Side-chain changes in a nanobody against a BlaI/MecI/CopY family regulator

The target was a BlaI/MecI/CopY family transcriptional regulator from Eubacteriales; the sequence may be one domain of it. Proteins of this family typically repress genes by binding DNA.

Target sequence: MERQIYASEWKIMEYVWTYPGCTLMQIVKAMKEETGWAKSTVTTMVSRMEGKGLLLLSEGDGRAKRIDAAITREDASRAETKSLLDKIYQGSVGLLVSALVENDALPKEEIDELYRILKKAEEKEGDENDV

The binder was a nanobody, a single antibody domain that makes most of its contacts through three loops, CDR1 to CDR3.

Starting nanobody: QVKLQESGGGLVQPGGSLRLSCASSVPIIFFDMLGWYRQAPGKQRELVAGILDNGVLDYADSVKGRFTISRDDAKNTVFLQMNSLTTEDTAVYYCNAQLFFRSGTISYWGQGTQVTVSS

The two are predicted to dock like this:
Amino acid sequence: MERQIYASEWKIMEYVWTYPGCTLMQIVKAMKEETGWAKSTVTTMVSRMEGKGLLLLSEGDGRAKRIDAAITREDASRAETKSLLDKIYQGSVGLLVSALVENDALPKEEIDELYRILKKAEEKEGDENDV
Amino acid sequence: QVKLQESGGGLVQPGGSLRLSCASSVPIIFFDMLGWYRQAPGKQRELVAGILDNGVLDYADSVKGRFTISRDDAKNTVFLQMNSLTTEDTAVYYCNAQLFFRSGTISYWGQGTQVTVSS
């Protein structure tokens, strides 16, 4: 079964994995600070993500509903890895590398994972051409 | 280097319309969010409209029903159709593109285009 997780959905998943049982308004506050998303956007996103099996909403203690992740971080990480390889395949590697260099904002672990993916792709392509 | 270039700004009367365009030097399918921000004198920059990578549209309350964001992937261009303009819409409008990573967000900005609504 293919379950595509968009980068925008990943932002919400990261919050929910970090704060299991959080409320919609907690997500709204976090996303507004990082990206400027409106409450209505987050509400729509959460609803769609529940419908596609990424989030679970449950009744709270008579308060706002609680939100938990329906999939593990490991499963989501494999889906994101495939998406990055698609960008590489489409010839976007130079743009991605430029963004990383210009911003210098990513932690080493994210850079190392990107490097590993790019090296894997390069090894498949590099066998065609001498240097 | 990612470059975003806005066009279509100008002077318009209240009730009028403008269409802003933002040309990208790279394929816009590369970005996880595309949007328009604006900044009026003495105010903070605010999100006007955005398109997320999953197709969700985000609009500021003040522009809902009057503004429409759209994209043309073949032309690497993002648009903002602005109808029923008021003097409160006067601002510099900036094209914005974002990449989302697990640890952070990278933003690219255009230079901005002036929109002035005046009678």
């Amino acid at each position: 079964m293919e379950r595509q997780i968009y980068a925008s959905e990943w932002k919400i998943m990261e919050y929910v994995w970090t704060y299991p049982g959080c409320t919609l308004m907690q997500i709204v506050k976090a996303m507004k600070e990082e990206t400027g998303w409106a409450k209505s956007t987050v509400t729509t996103m959460v609803s769609r993500m529940e419908g596609k099996g990424l989030l679970l909403l449950s009744e709270g203690d008579g308060r706002a509903k609680r939100i938990d992740a329906a999939i593990t971080r490991e499963d989501a990480s494999r889906a994101e890895t495939k998406s990055l390889l698609d960008k590489i395949y489409q010839g976007s590697v130079g743009l991605l590398v430029s963004a990383l260099v210009e911003n210098d904002a990513l932690p080493k672990e994210e850079i190392d994972e990107l490097y590993r993916i790019l090296k894997k792709a390069e090894e498949k392509e590099g066998d065609e051409n001498d240097v | 280097q990612v470059k975003l270039q806005e066009s279509g700004g100008g002077l318009v009367q209240p009730g009028g319309s403008l269409r802003l365009s933002c040309a990208s030097s790279v394929p816009i399918i590369f970005f996880d969010m595309l949007g328009w921000y604006r900044q009026a004198p003495g105010k903070q920059r605010e999100l006007v409209a955005g398109i997320l990578d999953n197709g969700v549209l985000d609009y500021a309350d003040s522009v809902k029903g009057r503004f429409t964001i759209s994209r043309d992937d073949a032309k690497n261009t993002v648009f903002l159709q602005m109808n029923s303009l008021t003097t409160e819409d006067t601002a510099v409008y900036y094209c914005n593109a974002q990449l989302f990573f697990r640890s952070g967000t990278i933003s690219y900005w255009g230079q901005g285009t002036q929109v002035t609504v005046s009678s």

Both chains are numbered sequentially as shown. The site on the target combined a helix around Ala7, Ser8 and Lys11, a loop containing Trp37, a helix with Thr41, Met45 and Arg48, and a greasy helical patch around Leu95, Leu96, Ala99 and Leu100. Lys87 and several glutamates added charge. Structures and outcomes alike were computed by models, and no experiment has tested them. Each candidate was compared with the parent, meaning the best design so far.

Candidate 1. The mutations were p.Leu52Asn and p.Asp53Glu, both in CDR2. Leu52 packed against target Ser8, Trp37, Thr41 and Met45. The Asp53 side chain hydrogen-bonded to Ser8 and to the backbone of Ala7 and Ser8, and lay against Tyr6. Relative to the parent, predicted binding deteriorated greatly, and the parent was kept. The model gave no reliable placement for the variant. Polar Asn was probably a poor match for Trp37 and Met45, but the pair cannot be separated.

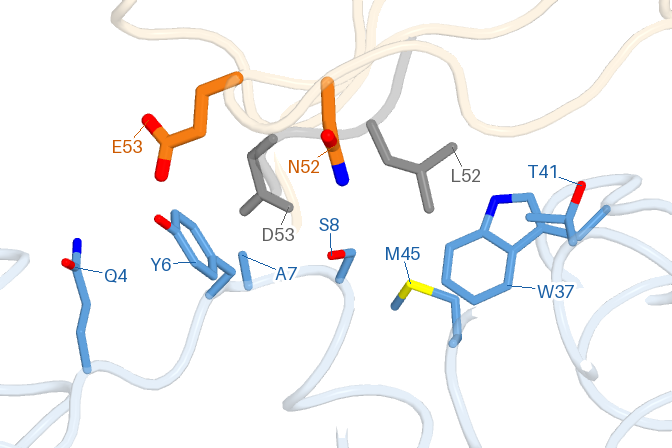
p.Leu52Asn and p.Asp53Glu laid onto the earlier design's pose, with the old side chains in gray, the new ones in orange and target residues including Ser8, Trp37 and Met45 in blue. These views use one predicted model apiece and draw its polar contacts as dashes; some don't hold up in repeat predictions, and the text doesn't count them.

Candidate 2. The mutations were p.Asp53Ser and p.Tyr108Phe. Asp53 held the same hydrogen bonds around target Ala7 and Ser8, while Tyr108, in CDR3, made only marginal contact with Ala99 and Glu102. With this pair, the predicted affinity fell sharply, and the parent stayed. Again the binder could not be placed with confidence. Ser is shorter than Asp and uncharged, so it may not have replaced those hydrogen bonds.

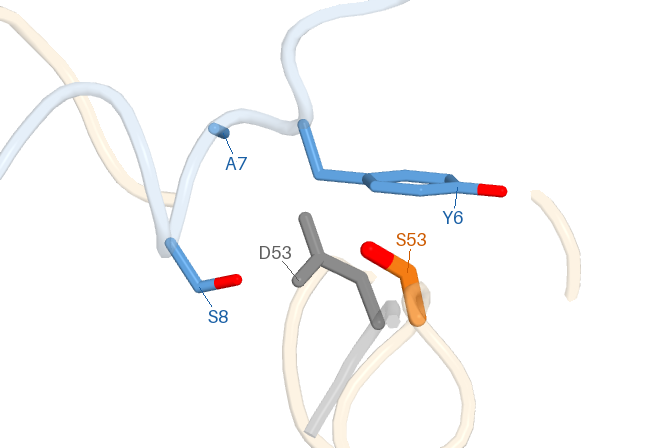
p.Asp53Ser beside target residues Tyr6, Ala7 and Ser8.

Candidate 3. The mutations were p.Phe30Ser in CDR1 and p.Ser103Arg in CDR3. Phe30 packed against target Ser92 and Leu95, and Ser103 against Pro107. With both changes, the binder was predicted to bind the target more tightly, so both were carried forward. Ser30 now hydrogen-bonded to Ser92, and the backbone of Arg103 to Glu110, although Arg103 also lay near the like-charged Arg73. The binder's Phe31 and Leu99 took up packing on Leu95, which may have offset the loss of Phe30.

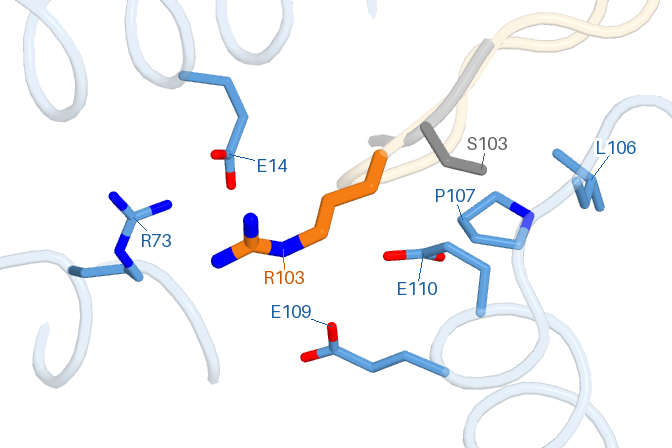
p.Ser103Arg near target residues Arg73, Pro107 and Glu110.

Candidate 4. The mutations were p.Asp53Trp and p.Phe100Trp. Asp53 still anchored to target Ala7 and Ser8; Phe100, in CDR3, filled a pocket formed by Ala7, Ser8, Lys11, Thr35 and Trp37. Relative to the parent, predicted binding deteriorated greatly, and neither change was kept. No dependable pose emerged. Trp is bulkier than either original residue and lacks the charge of Asp, so one or both sites probably could not accommodate it.

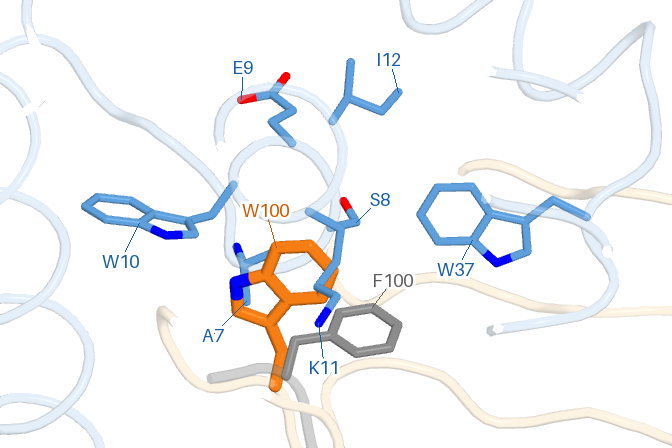
p.Phe100Trp laid onto the earlier design's pose, near target residues Ala7, Lys11 and Trp37.

Candidate 5. The mutations were p.Asp53Leu and p.Phe101Tyr. Asp53 kept its hydrogen bonds to target Ala7 and Ser8, and Phe101, in CDR3, packed against Leu106 and Glu110. With this pair, the predicted affinity fell by a large margin, and the parent stayed. The variant had no trustworthy placement. Leu cannot form side-chain hydrogen bonds, a likely part of the loss, though the contribution of Tyr101 remained unknown.

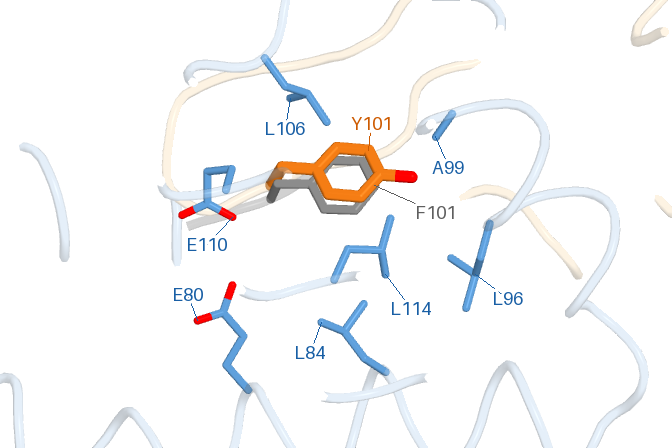
p.Phe101Tyr laid onto the earlier design's pose, near target residues Leu96, Leu106 and Glu110.

Candidate 6. The mutations were p.Asp32Thr in CDR1 and p.Thr105Met in CDR3. Asp32 packed against target Ala7 and formed a salt bridge with Lys87; Thr105 hydrogen-bonded to Lys11 and Glu34. With these changes, the binder was predicted to bind less tightly, and the parent was retained. The pose shifted. Thr32 touched Ala7 and Ser8, while Met105 was only marginally in contact. Neither new side chain could replace the lost polar links, which probably contributed.

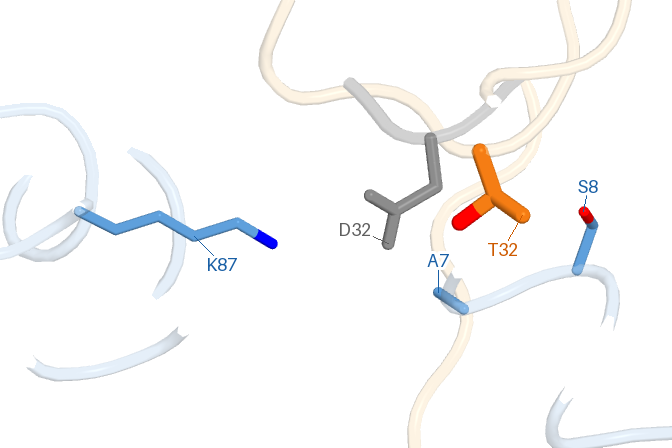
p.Asp32Thr near target residues Ala7, Ser8 and Lys87.

Candidate 7. The mutations were p.Arg102Lys and p.Gly104Arg, both in CDR3. Arg102 packed against target Trp10, Glu14 and Glu80 and formed salt bridges with Glu80 and Glu113; the backbone of Gly104 hydrogen-bonded to Lys11. Relative to the parent, predicted binding improved, and both changes were carried forward. Lys102 kept the Glu113 salt bridge but lost the one to Glu80. Arg104 packed on Leu106 and gained a salt bridge with Glu110, a plausible source of the benefit.

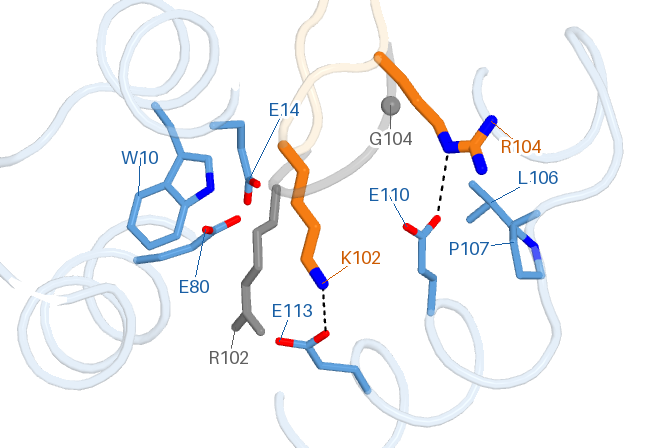
p.Arg102Lys and p.Gly104Arg among target residues Trp10, Glu80, Leu106, Glu110 and Glu113.

Candidate 8. The mutations were p.Leu99Phe and p.Arg104Ile. Leu99 packed against target Leu95 and Leu96, and Arg104 held Leu106 and the salt bridge to Glu110. With this pair, the predicted affinity stayed about where it was, so the parent remained. Phe99 kept both leucine contacts. Ile104 still covered Leu106 but gave up the salt bridge, so greasy contact may have compensated for the lost charge pairing.

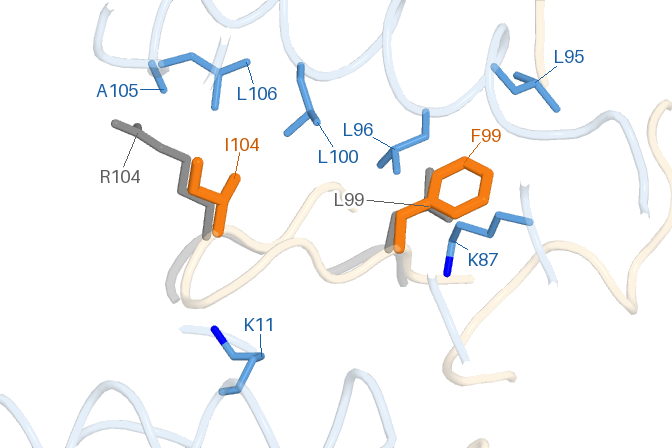
p.Leu99Phe and p.Arg104Ile near target residues Leu95, Leu96 and Leu106.

Candidate 9. The mutations were p.Val56Phe in CDR2 and p.Arg103Val in CDR3. Val56 packed against target Thr44, Met45 and Arg48. Arg103 now formed a salt bridge with Glu34, packed against Glu14, Tyr15 and Glu34, and hydrogen-bonded to Lys11 through its backbone. With both changes, the binder was predicted to bind about as tightly, and the parent stayed. Phe56 preserved its predecessor's contacts, whereas Val103 kept only Glu14. The binder's Leu47 gained contact with Gly36 and Trp37, which may have balanced the loss.

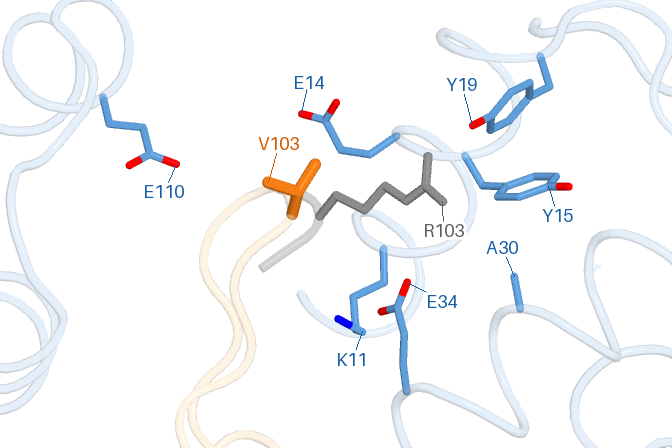
p.Arg103Val near target residues Lys11, Glu14, Tyr15 and Glu34.

Candidate 10. The mutations were p.Arg103Ser and p.Thr105Asn. Arg103 held the Glu34 salt bridge and its backbone link to target Lys11; Thr105 hydrogen-bonded to Lys11 and packed against Thr35. Relative to the parent, predicted binding persisted essentially unchanged, and neither mutation was adopted. Ser103 retained the backbone hydrogen bond but not the salt bridge. Asn105, also polar, bonded to Lys11 and to the backbone of Glu34, which perhaps made up the difference.

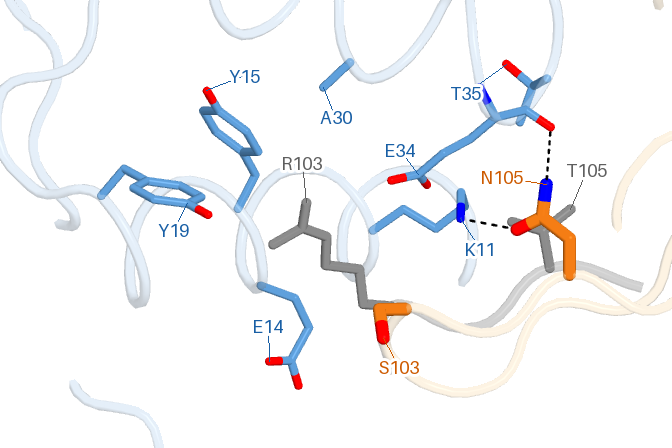
p.Arg103Ser and p.Thr105Asn near target residues Lys11, Glu14, Glu34 and Thr35.

Candidate 11. The mutations were p.Gly55Asp in CDR2 and p.Arg104Glu in CDR3. Gly55 only grazed target Arg48, while Arg104 packed on Leu106 and paired with Glu110. With these changes, the predicted affinity fell, and the parent was kept. Asp55 found no lasting partner, and Glu104 touched only Ala105. Asp53 also lost its backbone hydrogen bonds to Ala7 and Ser8. Reversing the charge at position 104 near Glu110 was probably unfavorable.

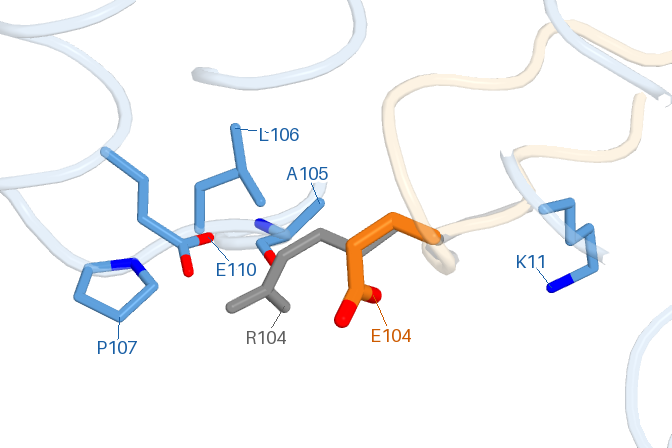
p.Arg104Glu near target residues Ala105, Leu106 and Glu110.

Candidate 12. The mutations were p.Asp32Thr and p.Arg103Leu. Asp32 formed the salt bridge with target Lys87, and Arg103 the one with Glu34. With both changes, the binder was predicted to bind less tightly, so the parent stayed. Thr32 lay against Ala7 and Ser8, and Leu103 kept its backbone hydrogen bond to Lys11 and its contact with Glu14. Since other uncharged residues at 103 had been tolerated in pairs, the lost Lys87 salt bridge was the likelier problem.

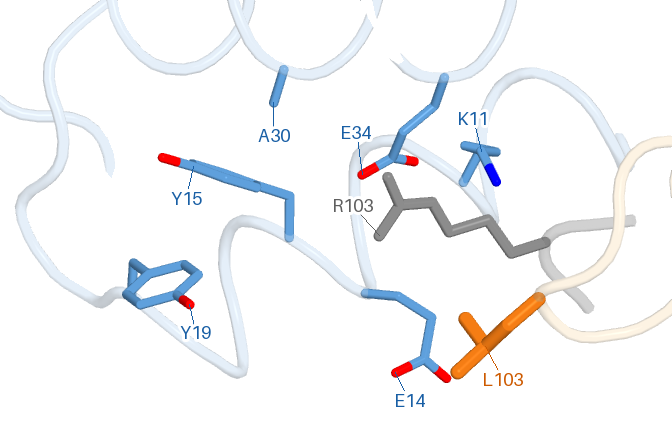
p.Arg103Leu near target residues Lys11, Glu14, Tyr15 and Glu34.

Candidate 13. The mutations were p.Leu99Arg and p.Ile106His, both in CDR3. Leu99 packed against target Leu95 and Leu96, and Ile106 against Ala99, Leu100 and Asn103. Relative to the parent, predicted binding deteriorated greatly, and neither change was kept. Both new side chains lost stable contact with the target, and the salt bridge between Asp32 and Lys87 disappeared. Charged Arg and polar His were probably unsuited to this greasy patch.

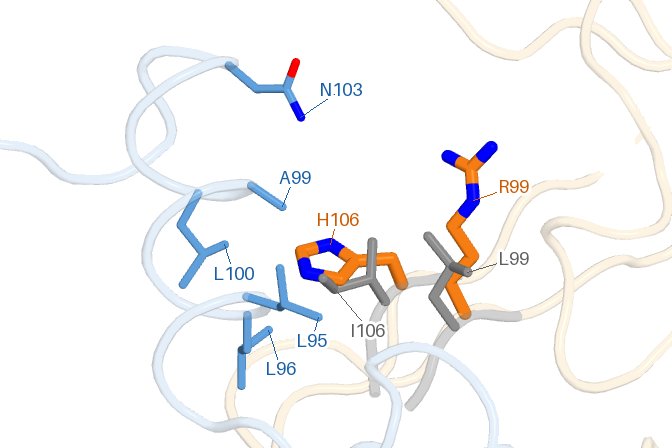
p.Leu99Arg and p.Ile106His near target residues Leu95, Leu96, Ala99 and Leu100.

Candidate 14. The mutations were p.Ser30Ile and p.Asp58Asn. By now Ser30 made only slight contact with target Ser92 and Leu95; Asp58, in CDR2, hydrogen-bonded to Ser40 and packed on Thr41. With this pair, the predicted affinity stayed about level, and the parent remained. Ile30 packed against Gln90 and Ser92. Asn58 hydrogen-bonded to Thr41 and the backbone of Ala38, suggesting that a polar group mattered more here than a negative charge.

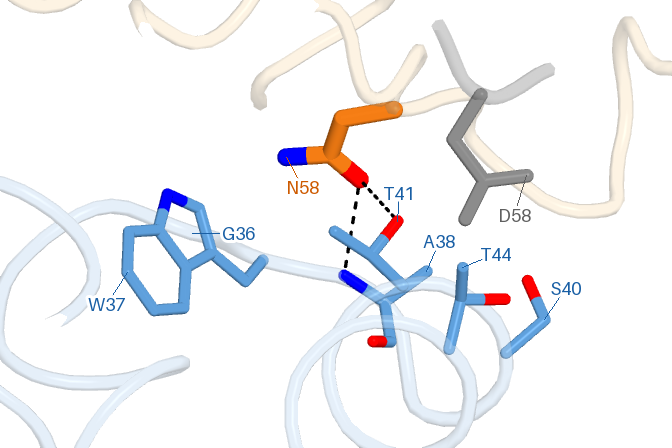
p.Asp58Asn near target residues Ala38, Ser40 and Thr41.

Candidate 15. The mutations were p.Val56Ile and p.Lys102Gly. Val56 packed against target Thr44, Met45 and Arg48; Lys102 lay on Trp10 and Glu14 and formed a salt bridge with Glu113. With both changes, the binder was predicted to bind more tightly, and both were carried forward. Ile56 touched the same residues as Val56, while Gly102 gave up the salt bridge. Leu47 gained Gly36 and Trp37, but the contacts did not clearly explain the improvement.

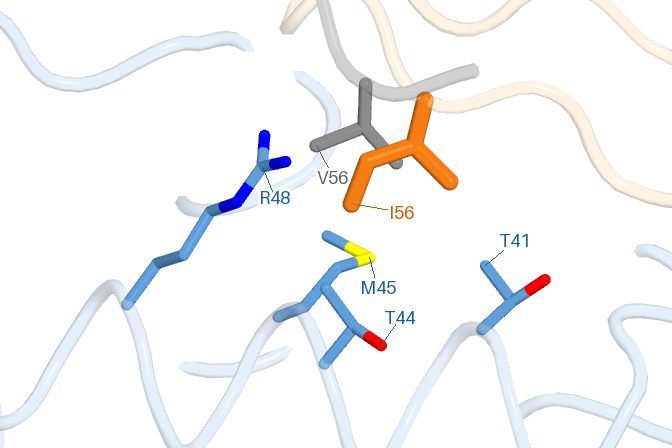
p.Val56Ile near target residues Thr44, Met45 and Arg48.

Candidate 16. The mutations were p.Ser30Ile and p.Ile56Tyr. Ser30 no longer had a stable target contact, while Ile56 packed against Thr44, Met45 and Arg48. Relative to the parent, predicted binding deteriorated, and the parent stayed. Ile30 packed on Ser92, and Tyr56 kept all three of its predecessor's neighbors. The binder's Lys64 lost a hydrogen bond to Ser40, but the contacts offered no firm explanation.

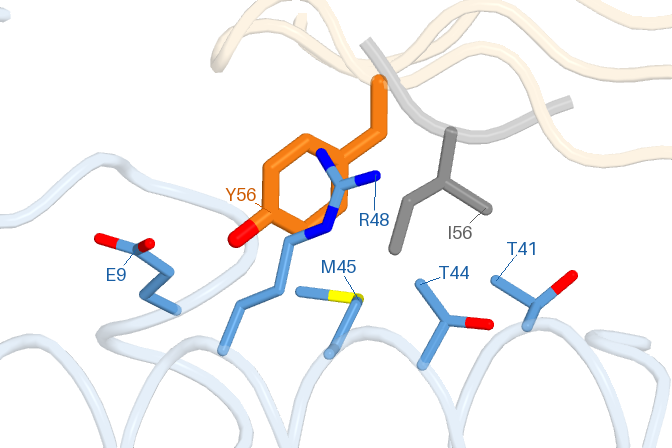
p.Ile56Tyr near target residues Thr44, Met45 and Arg48.

Candidate 17. The mutations were p.Asp53Glu and p.Arg103Asp. Asp53 held its hydrogen bonds to target Ala7 and Ser8; Arg103 paired with Glu34 and packed against Lys11, Glu14 and Tyr15. With this pair, the predicted affinity fell steeply, and the parent was kept. Glu53 retained the hydrogen bonds, but Asp103 kept only its backbone link to Lys11. A negative charge near Glu14 and Glu34 was probably repelled, although Glu53 could have contributed.

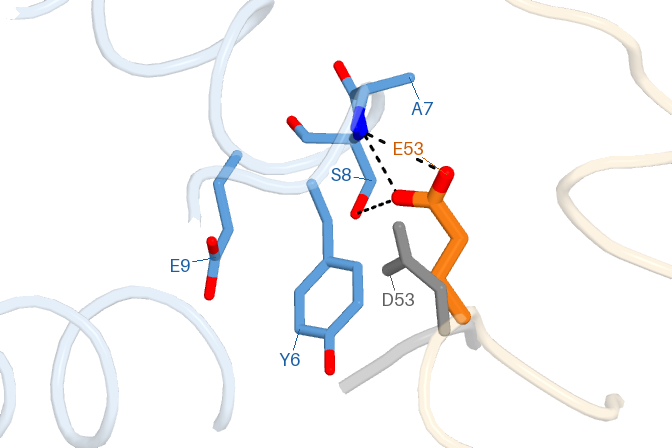
p.Asp53Glu near target residues Tyr6, Ala7 and Ser8.

The best design was therefore the parent established by candidate 15. Compared with the start, it carried p.Phe30Ser, p.Val56Ile, p.Arg102Gly, p.Ser103Arg and p.Gly104Arg, and its predicted binding was far stronger.

Final nanobody: QVKLQESGGGLVQPGGSLRLSCASSVPIISFDMLGWYRQAPGKQRELVAGILDNGILDYADSVKGRFTISRDDAKNTVFLQMNSLTTEDTAVYYCNAQLFFGRRTISYWGQGTQVTVSS

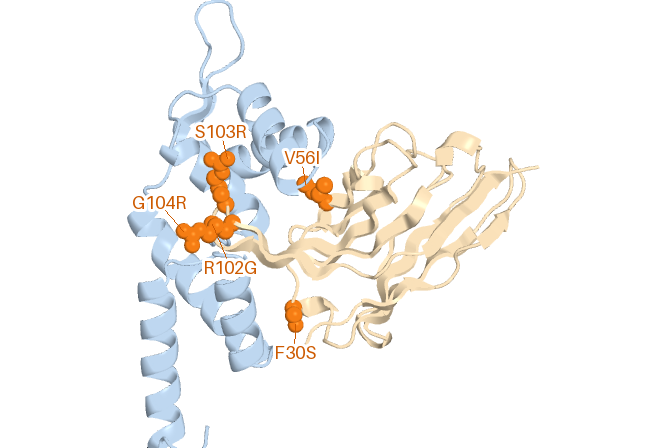
The whole final complex, with the target in pale blue, the binder in pale orange and the side chains that differ from the start as orange spheres.

What did this target want from a binder? The predictions favored Asp at position 53, where it hydrogen-bonded around target Ala7 and Ser8. Every pair that replaced it, even with Glu, was predicted to be far worse, though no replacement was tried alone. They also favored Asp32 opposite Lys87, since both pairs containing Thr32 did worse.

Greasy side chains suited Leu52, Phe100, Phe101 and Ile106, which met Trp37, Met45 and the patch around Leu100. Position 99 accepted Leu or Phe, but Arg there came with a large predicted loss. At position 56, Ile was in the best design and Phe was tolerated, while Tyr appeared in a weaker pair.

Near the target's glutamates, Arg at 103 and 104 was favored. Some uncharged replacements were tolerated, but the pairs that introduced Asp103 or Glu104 did worse. Position 102 needed no charge, since Gly was part of an improving pair. Polar residues served at 58 (Asp or Asn) and 105 (Thr or Asn). The main things to avoid were disturbing Asp53, placing polar or charged groups in the greasy patches, and putting negative charge beside the glutamates. Because the mutations came in pairs, the share owed to each remains uncertain.